Q: The target is alkylmercury lyase from Streptomyces: MELVVLAVPDCPNAPAMLQRLEQVLPGSAASVDVRVISSEEEAARYGMHGSPTLLVNGADPFAPPRAAVSVSCRIYRDAGGRAAGAPSVQQLAAALQQARPTGG

The starting antibody Fv is: VH: QVQLVQSGAEVKKPGASVKVSCKAFGYNFLDKIIHWVRQAPGQGLEWVGWIRPFTPATKYAQKFQGRVTMTRDTSISTAYMELSRLRSDDTAVYYCARGNKRRGRGYLDVWGQGTMVTVSS VL: DIQMTQSPSSVSASVGDRVTIACRASQDISNRLNWYQQRPGKAPQLLIYAASSLQSGVPSRFSGSGSGTDFTLTINSLQPEDFATYYCQQSYSNPSTFGGGTKLEIK

Co-folded model of the target and the binder:
């Protein structure tokens, strides 16, 4: 399972996403790559839908129905509809479980 | 070319502190974790910890908790490891190494040249 | 912590020989095992990652195998530059841990 966090250089919410991914993953935040995105062209090239974006095996598990490439701050919503700058630990765990290959 | 260049050898007395630097060249410093690994004379490799320069999150081996601090300066692409309350068994070569991965498999693909730290009275 | 046990601790061999070095993990680490070469007075260098994947620029005489707990590094047709110490490393969980090393000496 390949995990990449796409973020703009000054993204205040990317640290929270990375920290929460460490809580979900067995043993190591080192299993998560970061790619710093500095332009709209890079965002299109790597598929960033606002900062931060998580890619799981190259796909954004939180992409909204009309996801657009963007370098802007991304809003995530929990089960209660509350806005946040990154998915909750529970949301990340669910997304990784759905993508997890057996024995991965 | 990707390269890590470390600060020079240090001689310290017991109880002192040492701060070793590791400057990165040839890649985006924010993209990769920097690991610190030490090797006592004639001994094997021992993981000390890592820093993620982007955040900067850290993780330390339990035996170093409370004595090691890893920091970085993103403006000069440099990572630091500071070890305090030195004792003679901290005498070792201290390496920085770049963490990388492919298909989710992690490894240390680029190593600094090492910094000899000698702790003696 | 995951303990990594290498064997043998040292081996003497001649140029042209085939050498096999073993590494055993104290628990299942899947294929999250790396091999490093350290020549005297030099920093370690990555040889193999993910148990069997050869790092770019490493000669094809090096190969790795294994999964779970038991892993091997094989060097076919030893060359003079291969006389070094070899370390395995698990990258499955923190703290990342190394084997004790295997010193390969010229006979």
């Amino acid at each position: 399972m390949e995990l990449v966090v796409l973020a703009v250089p000054d993204c205040p919410n990317a640290p929270a996403m990375l920290q929460r991914l460490e809580q979900v993953l067995p043993g190591s935040a080192a299993s998560v790559d970061v790619r710093v995105i500095s332009s709209e062209e890079e965002a299109a090239r790597y598929g960033m839908h606002g900062s931060p974006t998580l890619l799981v095996n190259g796909a954004d598990p939180f992409a909204p129905p009309r996801a657009a490439v963007s370098v802007s701050c991304r809003i995530y919503r929990d089960a209660g509809g509350r806005a946040a700058g990154a998915p909750s630990v529970q949301q990340l765990a669910a997304a990784l479980q759905q993508a997890r290959p057996t024995g991965g | 070319q990707v390269q890590l260049v470390q600060s020079g050898a240090e001689v310290k007395k017991p109880g002192a502190s040492v701060k070793v630097s590791c400057k990165a060249f040839g890649y985006n410093f924010l993209d990769k974790i920097i690991h610190w690994v030490r090797q006592a004379p004639g001994q094997g490799l021992e993981w000390v910890g890592w820093i993620r320069p982007f955040t900067p999150a850290t993780k330390y081996a339990q035996k170093f908790q409370g004595r090691v601090t890893m920091t970085r300066d993103t403006s000069i692409s440099t990572a630091y490891m500071e070890l305090s309350r030195l004792r003679s068994d901290d005498t070792a070569v201290y390496y920085c190494a770049r963490g990388n991965k492919r298909r989710g498999r992690g490894y240390l693909d680029v190593w600094g040249q090492g910094t000899m730290v000698t702790v003696s009275s | 912590d995951i303990q990594m046990t290498q064997s043998p601790s040292s081996v003497s061999a001649s140029v042209g020989d085939r050498v096999t070095i073993a590494c055993r993990a104290s628990q299942d680490i899947s294929n999250r095992l790396n091999w490093y070469q350290q020549r005297p007075g030099k920093a370690p260098q990555l040889l193999i990652y993910a148990a069997s994947s050869l790092q770019s620029g490493v000669p094809s005489r090096f190969s790795g195998s294994g999964s779970g707990t038991d892993f091997t590094l094989t060097i076919n047709s030893l060359q003079p530059e291969d006389f070094a110490t070899y370390y395995c490393q698990q990258s499955y969980s923190n703290p990342s841990t190394f084997g004790g090393g295997t010193k390969l000496e010229i006979k």

Where do they meet?

A: With each chain numbered sequentially, the heavy loops lie along the target strand from Asp33 to Val36 and reach helical residues including Ala14, Pro15, Leu18 and Ala30. The light chain touches target Gly27. All structures and effects on binding here are computed estimates, presumably reasonable but not measured.

Q: What does heavy K101L do in CDR-H3?

A: Predicted affinity falls. Heavy Lys101 forms a salt bridge with target Asp33, hydrogen bonds to the backbone of Leu3 and Ser31, and rests against Ser31 through Asp33. Leucine cannot make those polar links, which may be why this design has no reliable placement. The start remains the template, the best design so far.

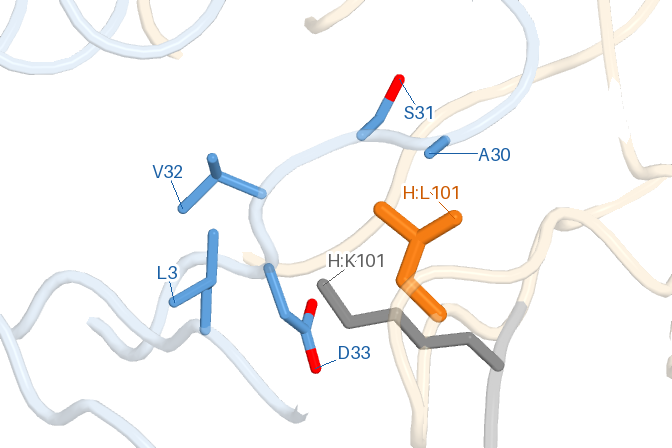
Heavy K101L near target Leu3, Ser31 and Asp33, with the old side chain gray, the new one orange and target residues blue. Here and below, any dashes link polar atoms that lie close in one sampled model; some don't hold up in repeat predictions, and the text doesn't count them.

Q: And heavy R103S, in the same loop?

A: It comes out far behind in the prediction. Heavy Arg103 lies against target Glu2 and hydrogen bonds to it through its own backbone. Serine leaves the binding mode uncertain, so the long side chain may help seat the loop.

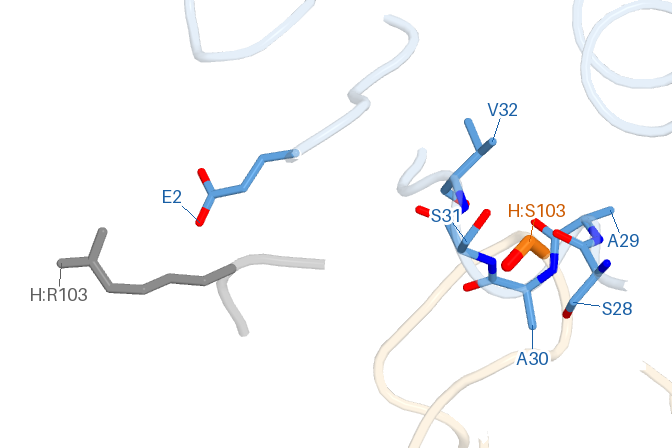
Heavy R103S, overlaid on the template's pose, near target Glu2 and Ser28 through Val32.

Q: What about heavy L30Y in CDR-H1?

A: This design is far inferior by the score. Heavy Leu30 makes a hydrophobic contact with target Val36. A tyrosine ring may be too bulky there, though no dependable structure emerges to show it.

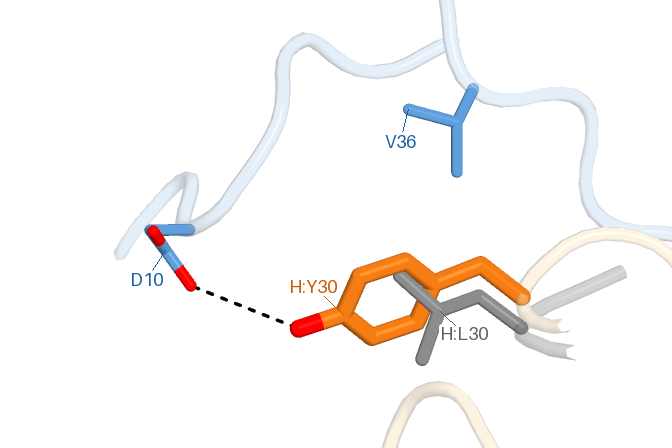
Heavy L30Y with target Asp10 and Val36.

Q: And proline there, heavy L30P?

A: Predicted affinity falls sharply, and the docking is again unclear. Proline restricts the backbone and may lack leucine's reach toward target Val36.

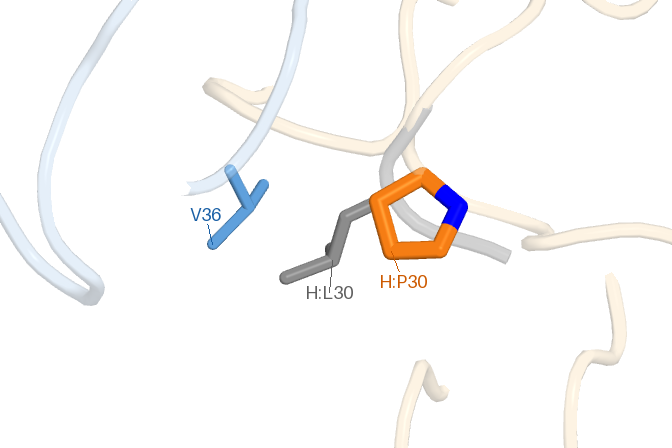
Heavy L30P beside target Val36.

Q: How does heavy L30I compare?

A: It also comes out far behind in the prediction, with no settled pose. Isoleucine matches leucine in size but branches nearer the backbone, suggesting that shape matters beside target Val36 as well as hydrophobicity.

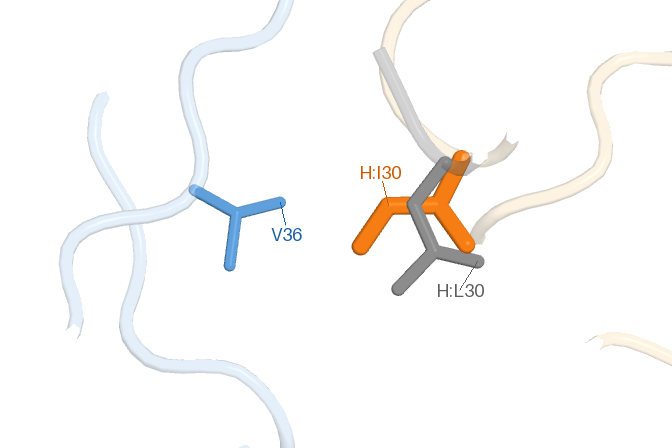
Heavy L30I, superimposed on the template's pose, beside target Val36.

Q: What happens with heavy D31E?

A: Predicted affinity rises greatly, and this design becomes the template. Heavy Asp31 only hydrogen bonds to the backbone of target Val36. Glutamate keeps that bond, lies along Val34 through Val36 and forms a salt bridge with Arg35, plausibly thanks to its extra methylene. Heavy Asn28 also meets target Val36 and heavy Lys101 bonds to the target Ala30 backbone, while light Asn94 loses its bond to target Gly27.

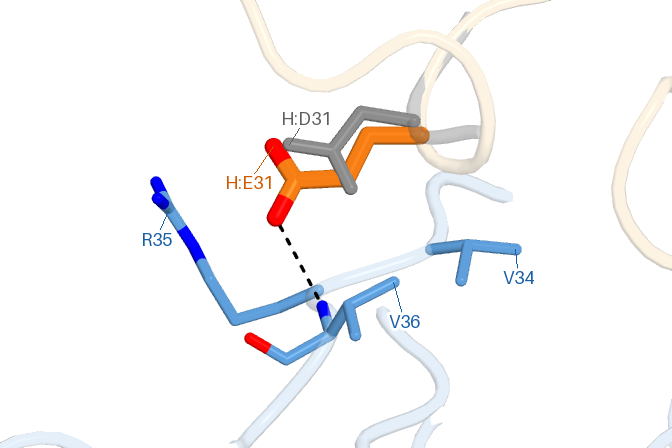
Heavy D31E with target Val34, Arg35 and Val36.

Q: On that template, what does heavy G99L do?

A: It is superior by the score and is carried forward. Neither residue touches the target consistently here, so direct contact does not explain the gain; leucine may reshape CDR-H3. Heavy Lys101 gains a bond to the backbone of target Leu3, and light Arg32 to that of target Gly104. Meanwhile heavy Ile33 leaves target Ala30, heavy Lys101 leaves target Val32, and heavy Arg103 loses its bond to target Glu2.

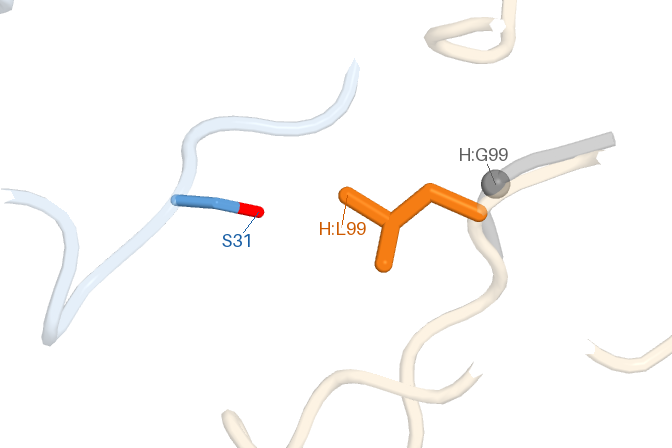
Heavy G99L near target Ser31.

Q: And heavy G104K?

A: The design comes out behind in the prediction. Heavy Gly104 only grazes target Met1 and Glu2. Lysine settles against Met1, but light Arg32 loses its bond to the target's own Gly104. The loop may prefer glycine's flexibility.

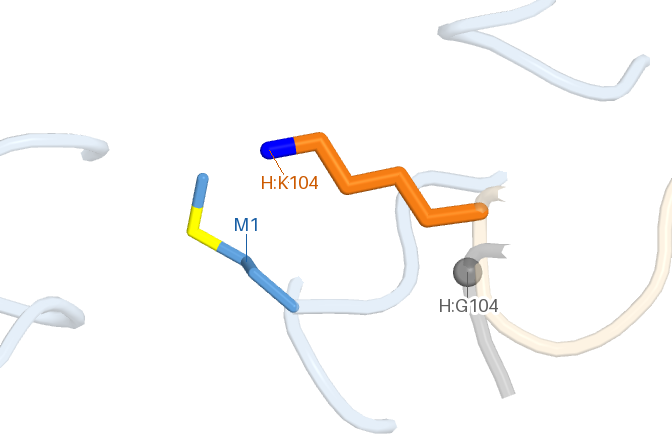
Heavy G104K beside target Met1.

Q: What about heavy E31Y?

A: Predicted affinity falls steeply. Heavy Glu31 follows target Val34 through Val36 and bonds to the strand's backbone. Tyrosine yields no trustworthy pose, perhaps because its rigid ring cannot reproduce that fit.

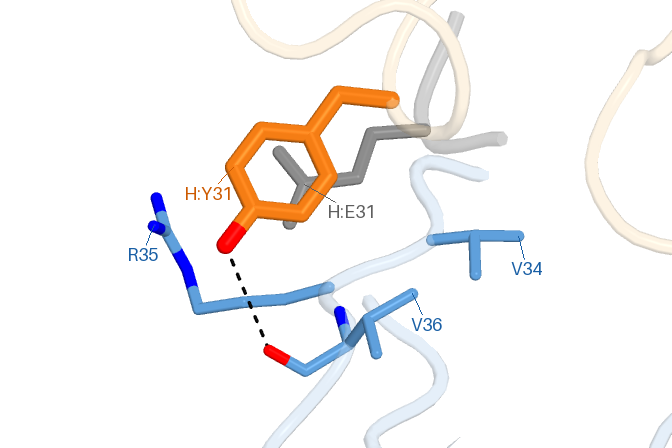
Heavy E31Y with target Val34 through Val36.

Q: How does light R32F fare in CDR-L1?

A: It is about level by the score, so the template stays. Phenylalanine gives up arginine's bond to target Gly104 and finds no lasting contact. A salt bridge the template has between heavy Arg52 and target Glu22 also goes, so neither link seems essential.

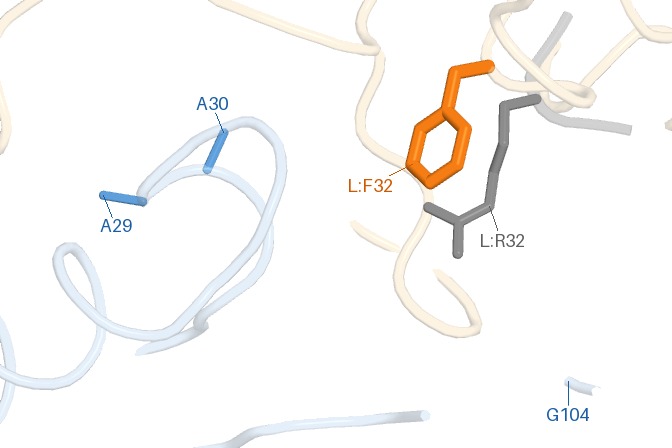
Light R32F with target Ala29, Ala30 and Gly104.

Q: And heavy T55M in CDR-H2?

A: This mutation is far inferior by the score. Heavy Thr55 sits against target Pro15 and Leu18; methionine trades Leu18 for Asp10. Heavy Glu31 loses its packing with target Val36, heavy Phe54 leaves target Ala7, and heavy Arg52 loses its bond to target Val32. The longer side chain may displace its neighbours, outweighing a restored salt bridge from heavy Lys101 to target Asp33.

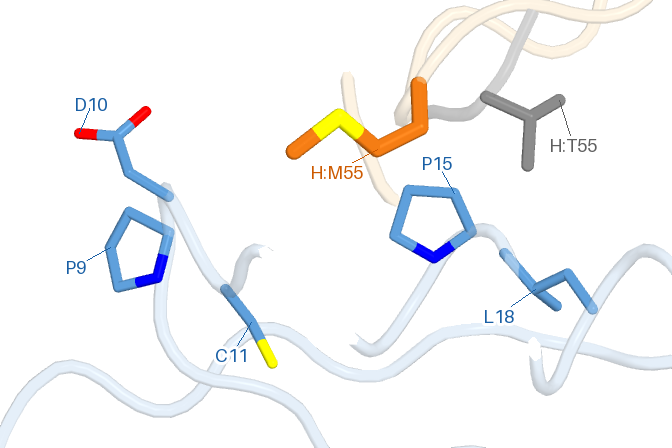
Heavy T55M near target Asp10, Pro15 and Leu18.

Q: What does heavy K101Y do?

A: Predicted affinity holds roughly steady, and lysine stays. Tyrosine still touches target Ser31 and Asp33 but drops the bonds to the Leu3 and Ser31 backbone, suggesting that packing can suffice in this template.

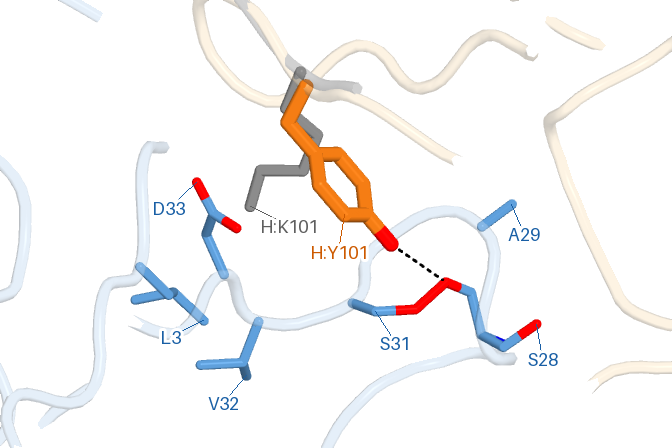
Heavy K101Y near target Leu3, Ser31 and Asp33.

Q: And light S93E in CDR-L3?

A: It comes out about even in the prediction and is not kept. Serine skims target Ser28, and glutamate only brushes Ser28 and Ala29. The bonds from heavy Lys101 to target Leu3 and from light Arg32 to target Gly104 disappear at little apparent cost.

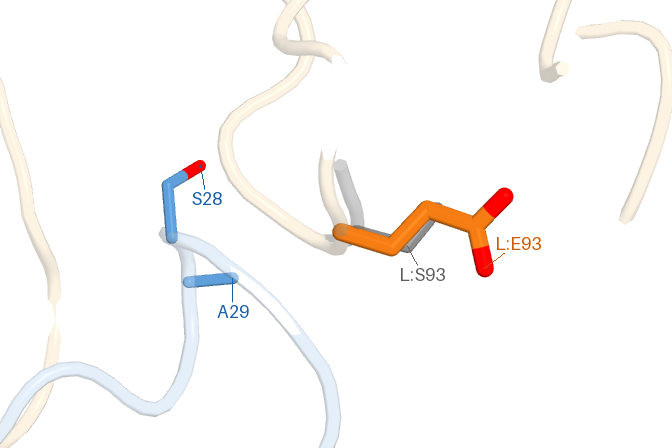
Light S93E beside target Ser28 and Ala29.

Q: What about heavy R105Y?

A: The score scarcely moves, leaving the template as it is. Heavy Arg105 hardly reaches target Gly104, and tyrosine makes no persistent contact, so this position looks peripheral. Light Arg32 again loses its bond to the target.

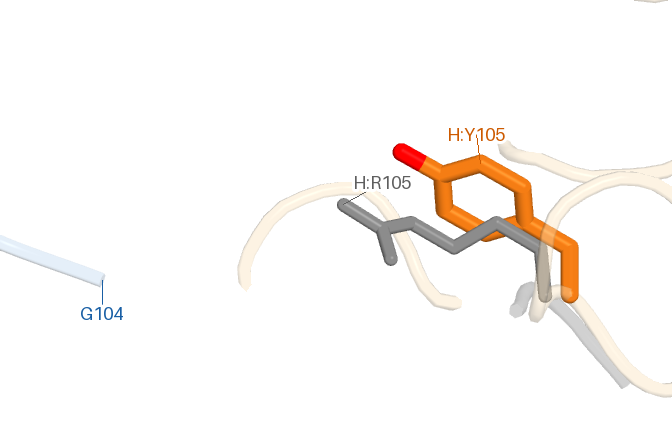
Heavy R105Y near target Gly104.

Q: How does heavy R52L fare?

A: Predicted affinity falls a long way. Heavy Arg52 leans on target Leu18, pairs with Glu22 and bonds to the Val32 backbone, whereas leucine only touches Val34. Heavy Glu31 loses target Val34, and heavy Lys101 shifts its bonding from target Leu3 and Ser31 to Val32. Arginine's long stem and polar tip probably suit this gap between helix and exposed backbone.

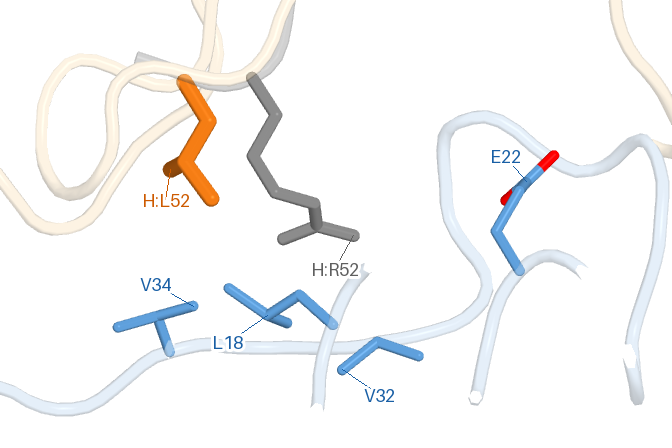
Heavy R52L with target Leu18, Glu22, Val32 and Val34.

Q: What does heavy K101L do with D31E/G99L in place?

A: It comes out ahead in the prediction and becomes the template. Leucine gives up lysine's bonds to target Leu3 and Ser31, but extends the packing from Ser31 and Asp33 to include Ala30 and Val32. Heavy Arg52 loses target Glu22, and light Arg32 loses target Gly104. Since the same mutation lowers predicted affinity in the starting design, context matters: lysine has no steady salt bridge to target Asp33 here, so replacing it may cost less.

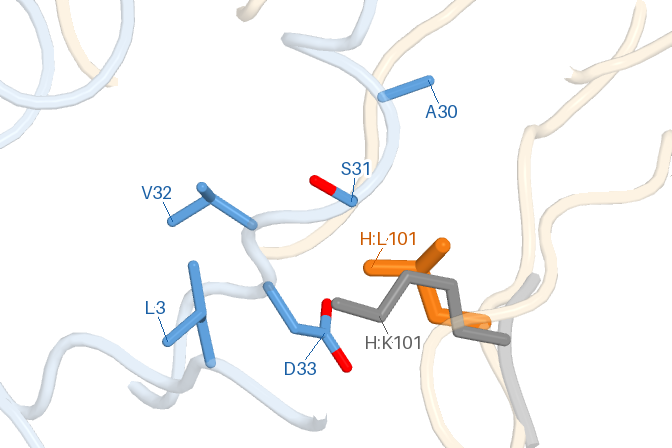
Heavy K101L with target Leu3 and Ala30 through Asp33.

Q: And heavy L101M?

A: Predicted affinity is essentially unchanged, so leucine stays. Methionine keeps target Ser31 and Asp33 but not Ala30 or Val32, so those added contacts may not fully explain leucine's advantage over lysine.

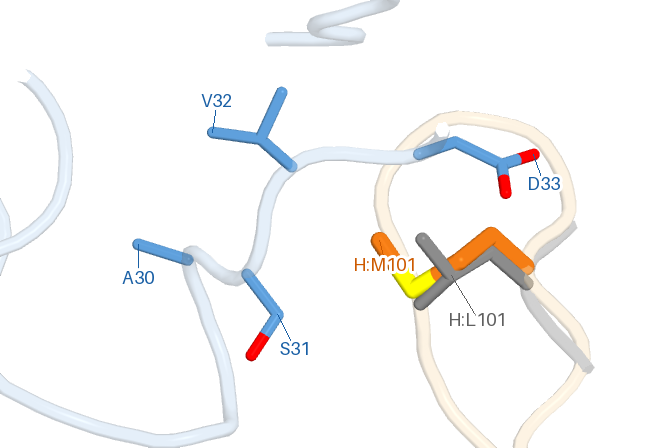
Heavy L101M with target Ala30 through Asp33.

Q: Which design is best overall?

A: Heavy D31E/G99L/K101L, which is far superior to the start by the score and has a confidently predicted interface: VH: QVQLVQSGAEVKKPGASVKVSCKAFGYNFLEKIIHWVRQAPGQGLEWVGWIRPFTPATKYAQKFQGRVTMTRDTSISTAYMELSRLRSDDTAVYYCARLNLRRGRGYLDVWGQGTMVTVSS VL: DIQMTQSPSSVSASVGDRVTIACRASQDISNRLNWYQQRPGKAPQLLIYAASSLQSGVPSRFSGSGSGTDFTLTINSLQPEDFATYYCQQSYSNPSTFGGGTKLEIK

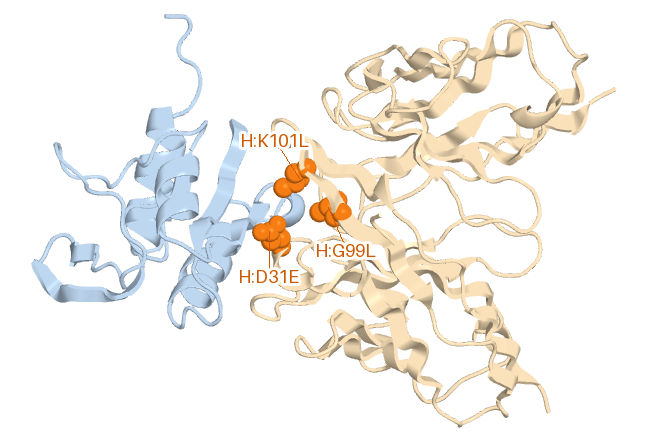
The whole complex, with the target pale blue, the binder pale orange and the heavy D31E/G99L/K101L side chains as orange spheres.

Q: What does this target want from a binder?

A: The predictions favor a close fit by the heavy chain along the target strand: leucine at heavy 30 against Val36, glutamate at heavy 31 reaching the strand's backbone, and the unvaried heavy Lys32 pairing with Asp33. The glutamate's salt bridge to target Arg35 does not persist, so its packing and hydrogen bond may matter more.

Toward the helices, they favor arginine at heavy 52 and compact threonine at heavy 55, with heavy Phe54, also unvaried, covering target Ala7, Ala14, Val34 and Val36. In CDR-H3 they favor heavy Leu99, which touches target Ala30 in the best design, and leucine or methionine at heavy 101 once D31E/G99L is present.

They disfavor changing the shape of heavy Leu30, a ring at heavy 31, a longer side chain at heavy 55, lysine at heavy 104, and shortening heavy Arg52 or Arg103. The mutations at light 32, light 93 and heavy 105 make little predicted difference.